# Reading a minibinder interface on peptidase M15A

How does a small helical protein hold a surface made largely of polar loops? The target, bacterial peptidase M15A, offers charged side chains, exposed backbone and a few hydrophobic groups. Water competes for every hydrogen bond, so a binder must repay the cost of displacing it.

Target sequence: MFGFGKLDWSDYPNFSADEFACSHCGKNKIKKELLDKLQELRTYLDFSFVISSGYRCSEHPAEIKKNTSGTHTQGIAVDILCRGDKAYKIITNAGDYGFTGIGVKQKGNDRFIHLDIASLSNGKVRPTVWSY

Starting binder, 88 residues: QEEEELEELEEFFKPLLGFSPEEWRALVRFLVKHAEDEELWEANAYTYEMALEETGDERLAHKIMKVVDKFFGYTEKRRAFVRYLRRQ

Predicted complex (target, then binder):
Amino acid sequence: MFGFGKLDWSDYPNFSADEFACSHCGKNKIKKELLDKLQELRTYLDFSFVISSGYRCSEHPAEIKKNTSGTHTQGIAVDILCRGDKAYKIITNAGDYGFTGIGVKQKGNDRFIHLDIASLSNGKVRPTVWSY
Amino acid sequence: QEEEELEELEEFFKPLLGFSPEEWRALVRFLVKHAEDEELWEANAYTYEMALEETGDERLAHKIMKVVDKFFGYTEKRRAFVRYLRRQ
């Protein structure tokens, strides 16, 4: 089974499992497809990504009020702490690497970029960009 | 009542803690120092930047940020935990 099944973290030299674990429950249900794309983008851009959020369980404070499963709860999203030229490079290259949802927070002291690979099968209309 | 709160808090964190004794001391210093900075307790980027500046260690700063993130939305648990830490 080529590339299917269990996630092997040795395939991702720039990431470890604990970076994507839900801060609320400690579990990590991040999808291989997300990590494959994220690693390709990271390799191309050649700077470190600081992951503030990957998988979020349904009990997570940011997820608990949602009527439908969020992209973080589906394991197909990541939040990257960045600003300035790094945020610009991520935004302008993410689409070429298969990211379909781009959330932008680039004001104040909590600057990050949300990336996801959602589609209608995940309950999301994509591609799209939004701001926080 | 306070002892019960501390026991519940320790069990809440137990599965997420992978801190060495030295890393634990750095976490405690950080949380106690920033206990009253309400903005930090809701801003991952700010927390990470402060932790990195104070520790000089990217992996440790990330671990500290994740502990702080766990308290987002749980102000009373945060305050109980800091009270516990101050007694250590």
């Amino acid at each position: 089974m080529f590339g299917f099944g269990k996630l092997d973290w040795s395939d991702y030299p720039n990431f470890s499992a604990d970076e994507f674990a839900c801060s609320h429950c400690g579990k990590n249900k991040i999808k291989k497809e997300l990590l494959d794309k994220l690693q390709e983008l990271r390799t191309y851009l050649d700077f470190s990504f600081v992951i503030s959020s990957g998988y979020r369980c349904s009990e997570h404070p940011a997820e608990i009020k949602k009527n439908t499963s969020g992209t973080h709860t589906q394991g197909i999203a990541v939040d990257i702490l960045c600003r300035g030229d790094k945020a610009y490079k991520i935004i302008t290259n993410a689409g070429d690497y298969g990211f379909t949802g781009i959330g932008v927070k680039q004001k104040g002291n909590d600057r990050f970029i949300h990336l996801d690979i959602a589609s209608l099968s995940n309950g999301k209309v994509r591609p799209t960009v939004w701001s926080y | 009542q306070e002892e019960e709160e501390l026991e519940e808090l320790e069990e809440f964190f137990k599965p997420l803690l992978g801190f060495s004794p030295e890393e634990w001391r750095a976490l405690v210093r950080f949380l106690v120092k920033h206990a009253e900075d309400e903005e930090l307790w809701e801003a991952n980027a700010y927390t990470y930047e402060m932790a990195l500046e104070e520790t000089g260690d990217e992996r440790l700063a990330h671990k500290i940020m994740k502990v702080v993130d766990k308290f987002f939305g749980y102000t009373e648990k945060r305050r109980a935990f800091v009270r516990y830490l101050r007694r250590q």

All structures and outcomes here are computational estimates, and none has been measured. Every substitution is in the binder. Each mutant is built from and compared with the reference, the best design so far.

## 1. Leu16 to Asn, Lys70 to Tyr

Leu16 rests on target Gly26, while Lys70 touches target Ser23 and hydrogen-bonds to the backbone of Ser23 and His24. With Asn and Tyr in their places, the modelled interaction gets stronger, and this mutant becomes the reference.

Asn16 only grazes Gly26, and binder His62 leaves target Glu19. Tyr70 lies against His24 and makes a backbone hydrogen bond with it. Ring-to-ring contact may help, but neither substitution can take sole credit.

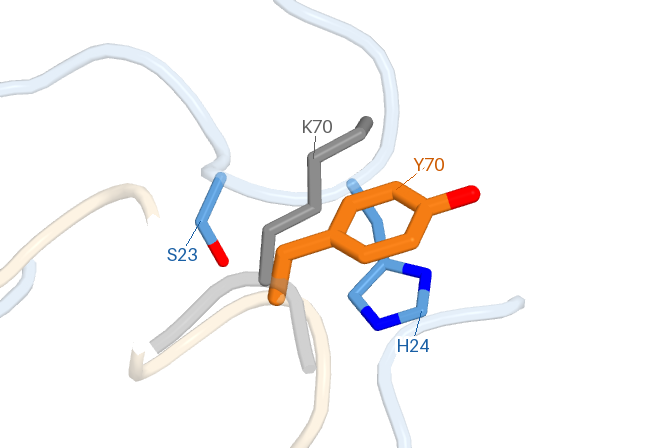
Lys70 to Tyr near target Ser23 and His24, with the old side chain gray, the new one orange and target residues blue. Throughout, dashed lines are the polar contacts of just the one model drawn; some don't hold up in repeat predictions, and the text doesn't count them.

## 2. Ala43 to Ile

Ala43, in a binder loop, touches target Asp110. Ile here is predicted to be harmful, so Ala stays.

Ile43 still touches Asp110, but binder Asn44 and Ala45 lose their backbone hydrogen bonds to it. The branched side chain probably pushes the two chains apart.

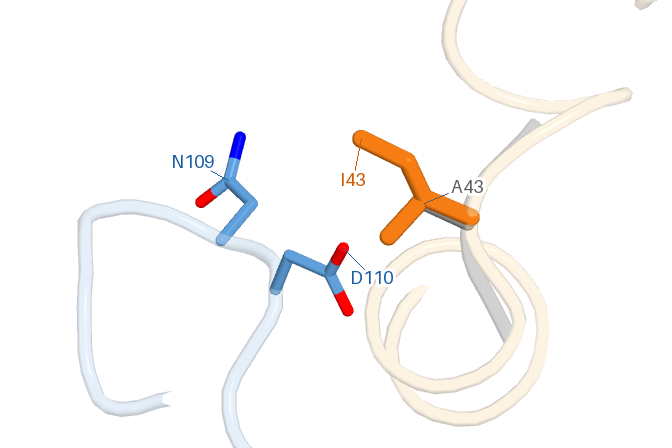
Ala43 to Ile beside target Asn109 and Asp110.

## 3. Met65 to Glu

Met65, on binder helix 5, lies against target Ser52. The Glu mutant scores far below the reference.

No reliable binding arrangement emerges. Burying a carboxylate in place of a flexible, nonpolar chain is plausibly too costly.

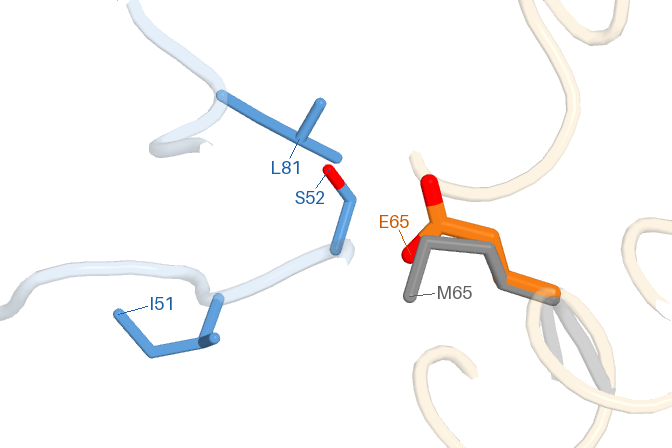
Met65 to Glu, overlaid on the earlier pose, with target Ile51, Ser52 and Leu81.

## 4. Tyr46 to Ile, Tyr70 to Asp

Tyr46 touches target Asn109, and their backbones share a hydrogen bond; Tyr70 sits against target His24. Changing them to Ile and Asp makes binding much less likely, by the model.

The complex cannot be placed with confidence. Rings disappear from separate patches, and either loss could be responsible.

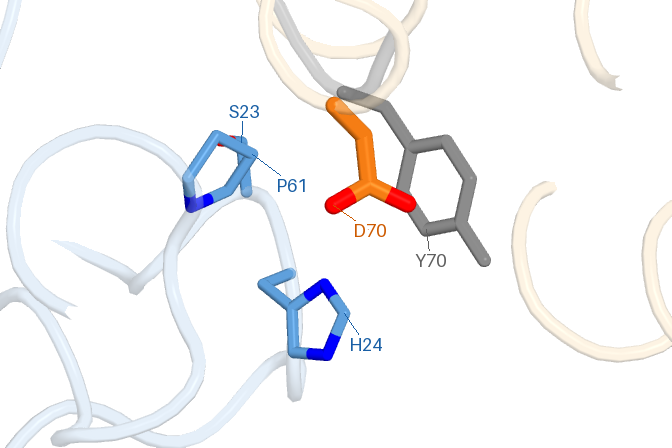
Tyr70 to Asp near target Ser23, His24 and Pro61.

## 5. Arg59 to Asn, His62 to Tyr

Arg59 forms a salt bridge with target Asp18, and His62 hydrogen-bonds to the backbone of target Ile51. Substituting Asn and Tyr is expected to hurt badly.

Asn59 has no lasting target contact. Tyr62 touches target Val50 and Ile51 and bonds to the Glu19 and Ile51 backbone. Binder Glu49 gains a salt bridge to target Arg83, while binder Lys66 loses its bond to target Ala21. Losing the Asp18 pairing may outweigh the gains, though Tyr62 could also be at fault.

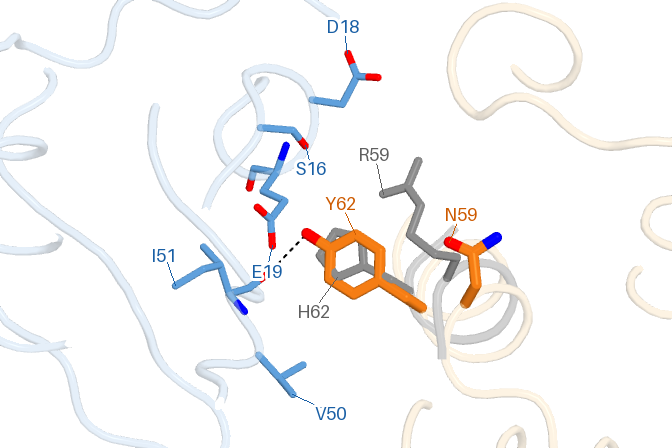
His62 to Tyr and Arg59 to Asn, with target Ser16, Asp18, Glu19, Val50 and Ile51.

## 6. Phe12 to Gly, Lys66 to Tyr

In the reference, Phe12 covers target Cys25. Lys66 touches target Ser23 and bonds to the backbone of Ala21 and Ser52. With Gly and Tyr, the modelled interaction gets far weaker.

Gly12 loses hold of the target, and Tyr66 keeps Ala21 and Ser23 but gives up Ser52. Either loss may matter. Binder Glu49 reaches target Arg83 and binder His62 regains target Glu19, without rescuing the mutant.

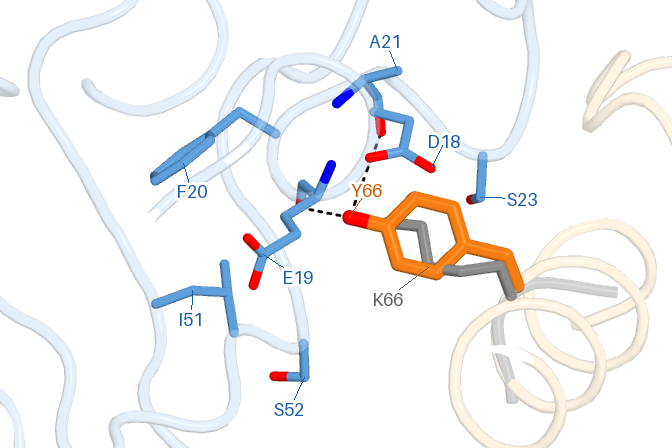
Lys66 to Tyr among target Asp18, Glu19, Ala21, Ser23 and Ser52.

## 7. Tyr70 to Gln

Gln alone replaces Tyr70, the ring beside target His24. The mutant scores well below the reference.

Gln70 merely brushes target Ser23, His24 and Pro61. Its amide can hydrogen-bond, but apparently cannot replace a broad, rigid ring.

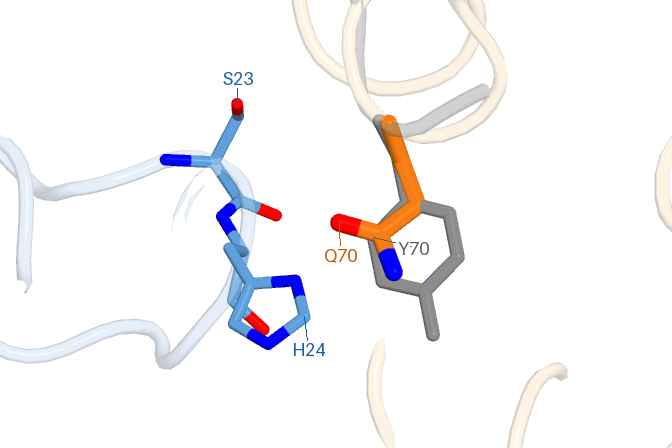
Tyr70 to Gln beside target Ser23 and His24.

## 8. Asn44 to Val

Asn44, at the start of binder helix 4, touches target Ser52 and has a backbone hydrogen bond with target Asp110. Val is predicted to be very harmful.

The Asp110 bond survives and the bridge from binder Glu49 to target Arg83 appears, but the Ser52 contact goes. Asn often caps helices, so Val may also unsettle the local shape.

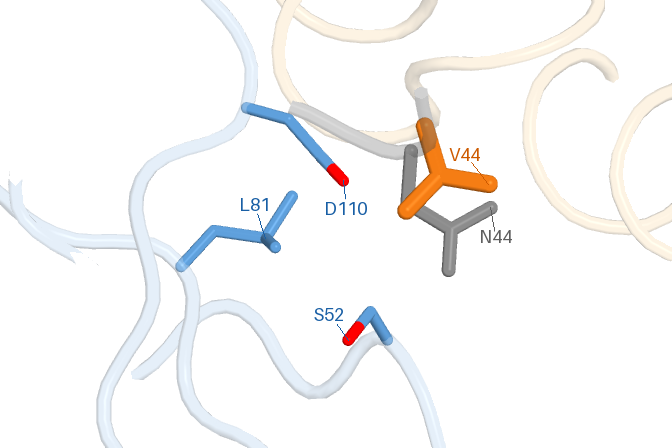
Asn44 to Val with target Ser52, Leu81 and Asp110.

## 9. Phe12 to Glu, Asn44 to Pro

Phe12 meets target Cys25, and Asn44 meets target Ser52 and Asp110. Given Glu and Pro instead, the binder is far less likely to bind, by the model.

Its position becomes uncertain. Glu puts charge at a nonpolar contact and Pro removes a backbone NH; their effects cannot be separated here.

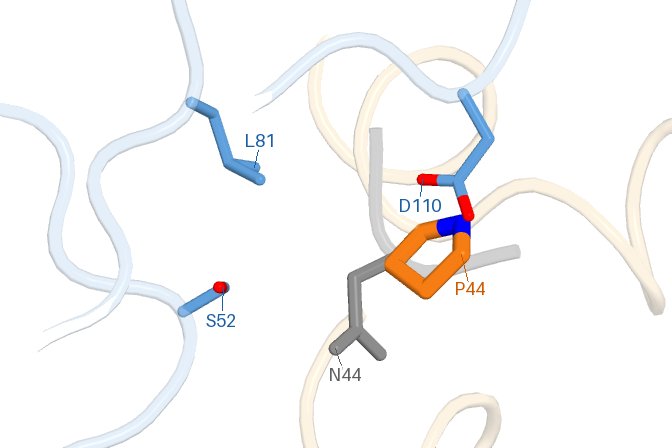
Asn44 to Pro near target Ser52, Leu81 and Asp110.

## 10. Lys66 to Thr

Lys66 reaches past target Ser23 to the backbone of Ala21 and Ser52. Shortening it to Thr is expected to hurt greatly.

Thr66 touches Ser23 but makes neither hydrogen bond, and binder His62 returns to target Glu19. Lysine's long chain and terminal amine probably suit backbone carbonyls that Thr cannot reach.

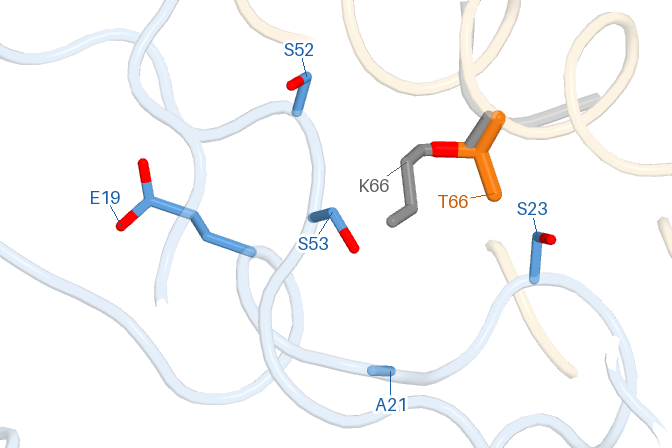
Lys66 to Thr with target Glu19, Ala21, Ser23, Ser52 and Ser53.

## 11. Asn16 to Asp

Asn16 makes only glancing contact with target Gly26. With Asp, the modelled interaction gets weaker.

The contact remains marginal, so it does not explain the result. Extra negative charge on an already acidic binder segment is one possibility.

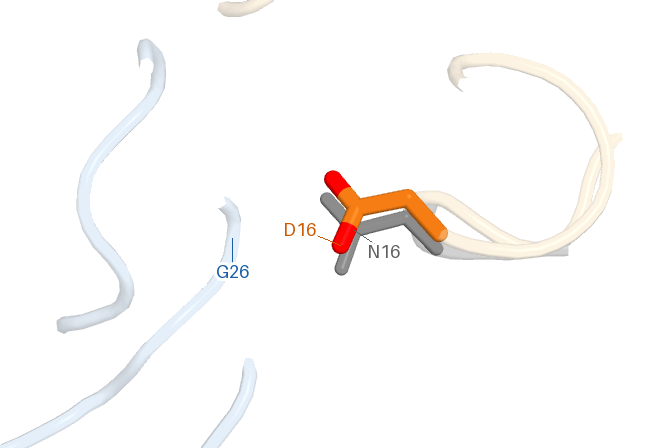
Asn16 to Asp near target Gly26.

## 12. Met65 to Leu, Lys66 to Leu

Met65 leans on target Ser52, while Lys66 bonds to the Ala21 and Ser52 backbone. Leu at both positions scores far below the reference.

The model finds no dependable complex. Losing the lysine amine could be enough, so whether Leu65 alone is tolerated remains open.

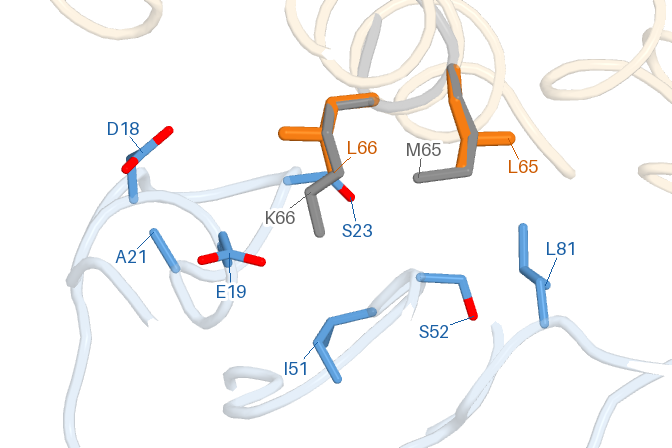
Lys66 to Leu and Met65 to Leu, overlaid on the earlier pose, with target residues including Ala21, Ser23 and Ser52.

## 13. His62 to Phe

His62 hydrogen-bonds to the backbone of target Ile51. Phe is predicted to be helpful, and this mutant becomes the reference.

Phe62 gives up that bond and settles against target Glu19, while binder Lys66 loses its bond to target Ala21. A ring without polar atoms may be cheaper to bury here. Evidently the prediction can improve even as hydrogen bonds are lost.

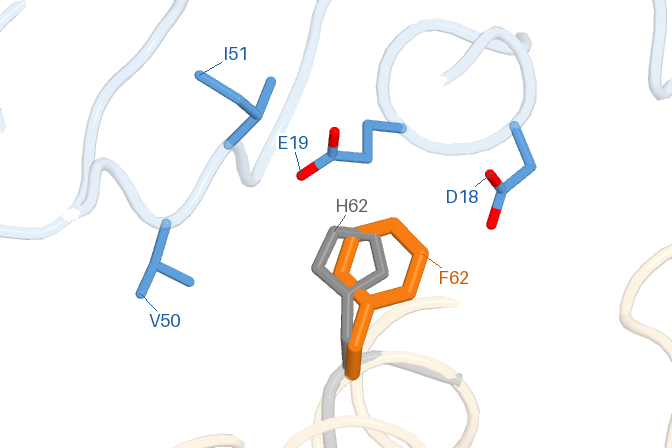
His62 to Phe among target Asp18, Glu19, Val50 and Ile51.

## 14. Phe12 to Glu

Phe12 now spans target Cys25 and Gly26. Glu, introduced alone, makes the modelled interaction much weaker.

Glu12 makes no persistent contact, and binder Tyr74 slips off target His24. This loop seems to favor nonpolar cover, which may also steady neighboring contacts.

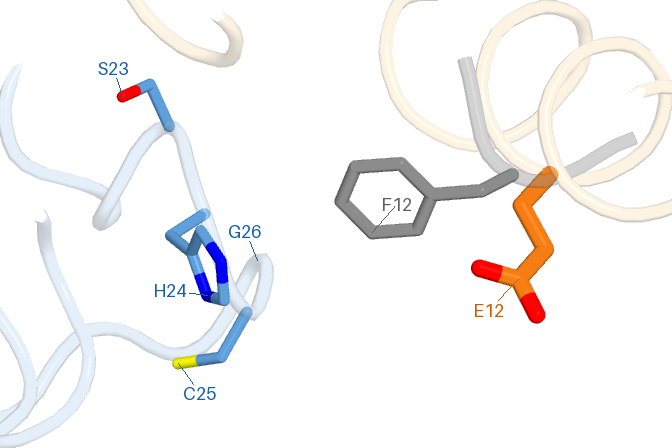
Phe12 to Glu beside target Ser23, His24, Cys25 and Gly26.

## 15. Phe12 to Asp, Asn16 to Leu

Phe12 covers target Cys25 and Gly26, and Asn16 skims Gly26. The Asp and Leu pair is expected to hurt severely.

Leu16 restores the original Gly26 contact, but Asp12 disengages. Given mutant 14, exchanging the ring for an acid is the likelier cause.

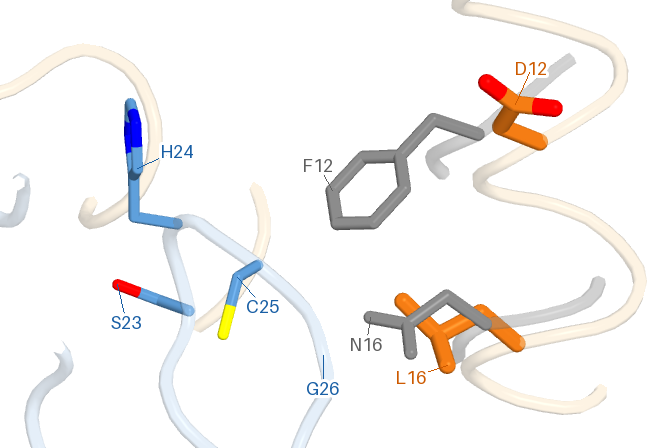
Phe12 to Asp and Asn16 to Leu along target Ser23, His24, Cys25 and Gly26.

## 16. Tyr70 to Leu

Tyr70 both contacts and hydrogen-bonds with target His24. Leu leaves the binder much less likely to bind, by the model.

No trustworthy placement is found. Taken with the Gln mutant, this suggests that neither polarity nor hydrophobicity alone replaces tyrosine.

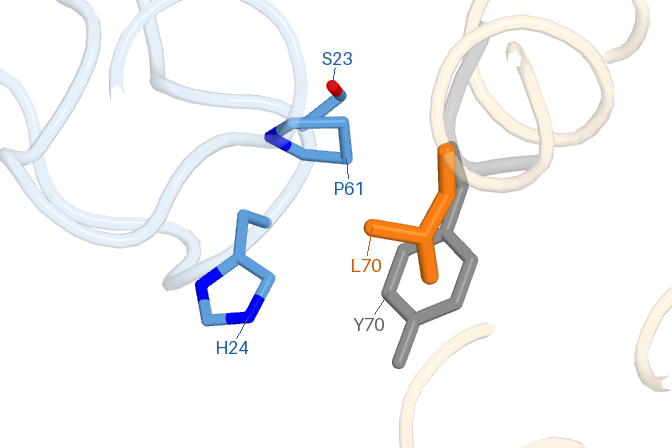
Tyr70 to Leu near target Ser23, His24 and Pro61.

## 17. Phe72 to Lys

Phe72, in a binder loop, scarcely reaches target Pro61. Lys is predicted to be harmless but no improvement, so Phe stays.

Lys72 is equally peripheral, which probably explains the tolerance. Elsewhere, binder Ala43 gains target Asn109, Lys66 regains target Ala21, and Asn44 loses target Ser52. That last contact alone is therefore unlikely to explain mutant 8.

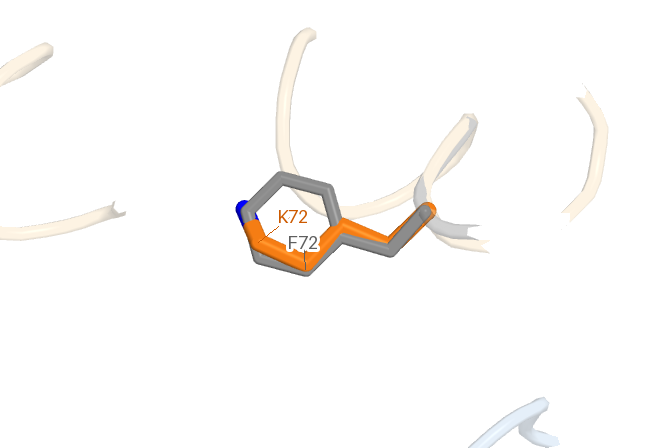
Phe72 to Lys, with no target residue close enough to draw.

## 18. Tyr48 to Pro, Tyr74 to Ser

Tyr48 lies over target Val50 and Leu81, and Tyr74 over target His24 and Pro61. With Pro and Ser, the mutant scores far below the reference.

Its docking is unresolved. Both rings are gone and Pro may distort binder helix 4, so the blame cannot be assigned.

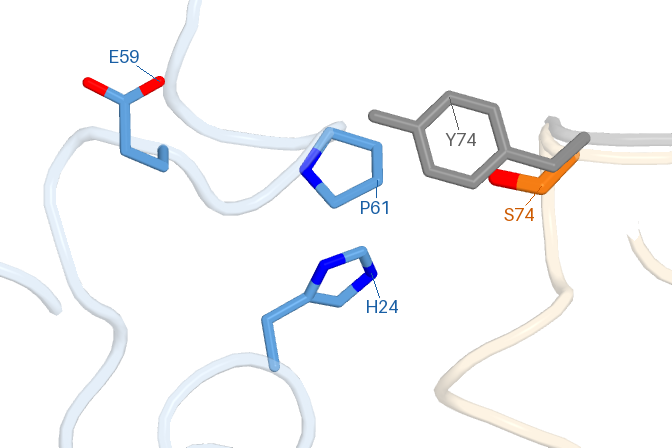
Tyr74 to Ser, overlaid on the earlier pose, with target His24, Glu59 and Pro61.

## 19. Phe12 to Leu, Tyr74 to Phe

Phe12 contacts target Cys25 and Gly26; Tyr74 contacts target His24 and Pro61. Changing them to Leu and Phe weakens the modelled interaction, and neither is kept.

Leu12 only brushes His24 and Cys25, while Phe74 retains Pro61 but loses His24. Both conservative changes reduce coverage, and either may contribute.

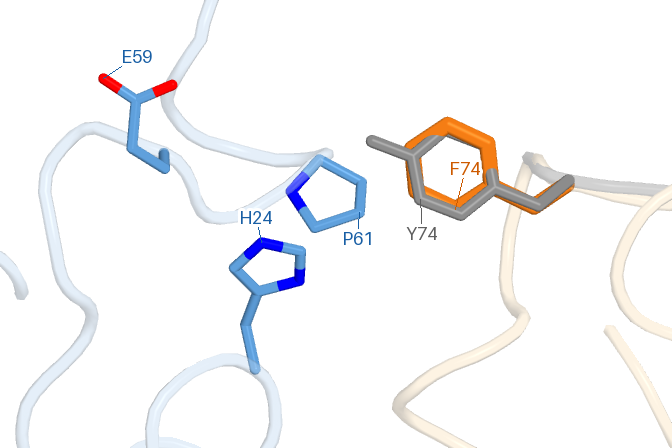
Tyr74 to Phe near target His24, Glu59 and Pro61.

## What the target favors

The best design is mutant 13, which carries Leu16 to Asn, His62 to Phe and Lys70 to Tyr. It scores far above the starting binder, with a confidently predicted interface.

Final binder: QEEEELEELEEFFKPNLGFSPEEWRALVRFLVKHAEDEELWEANAYTYEMALEETGDERLAFKIMKVVDYFFGYTEKRRAFVRYLRRQ

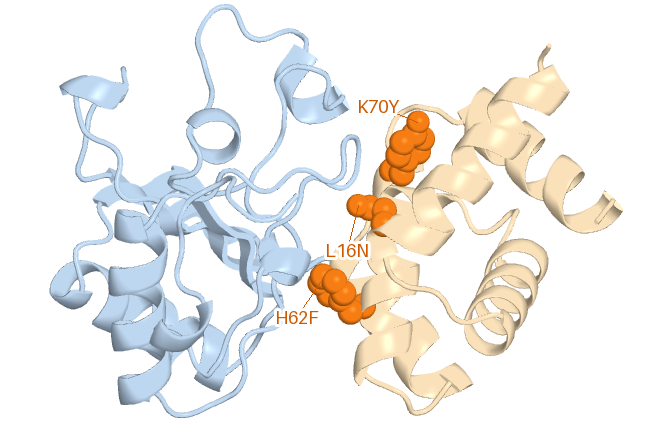
The final complex, with the target pale blue, the binder pale orange and side chains that differ from the start as orange spheres.

The predictions favor aromatic cover for the target loop from His24 to Gly26, supplied by binder Phe12 and Tyr70, with Tyr74 probably assisting. They prefer Phe to His at binder position 62, against target Glu19. Nearby, they favor flexible, uncharged Met65 against target Ser52 and long, cationic Lys66 reaching its backbone. At target Asp110, small Ala43 and Asn44 appear to preserve a close backbone fit.

The evidence is less direct for binder Arg59 at target Asp18, Tyr46 at Asn109 and Tyr48 at Val50 and Leu81, which change only in double mutants. Binder Glu39, Ala45 and Asp69 also make contacts but are untested.

The predictions argue against acids at binder positions 12, 16 and 65, branched side chains at 43 and 44, shortening Lys66, and giving up the rings at 12 and 70.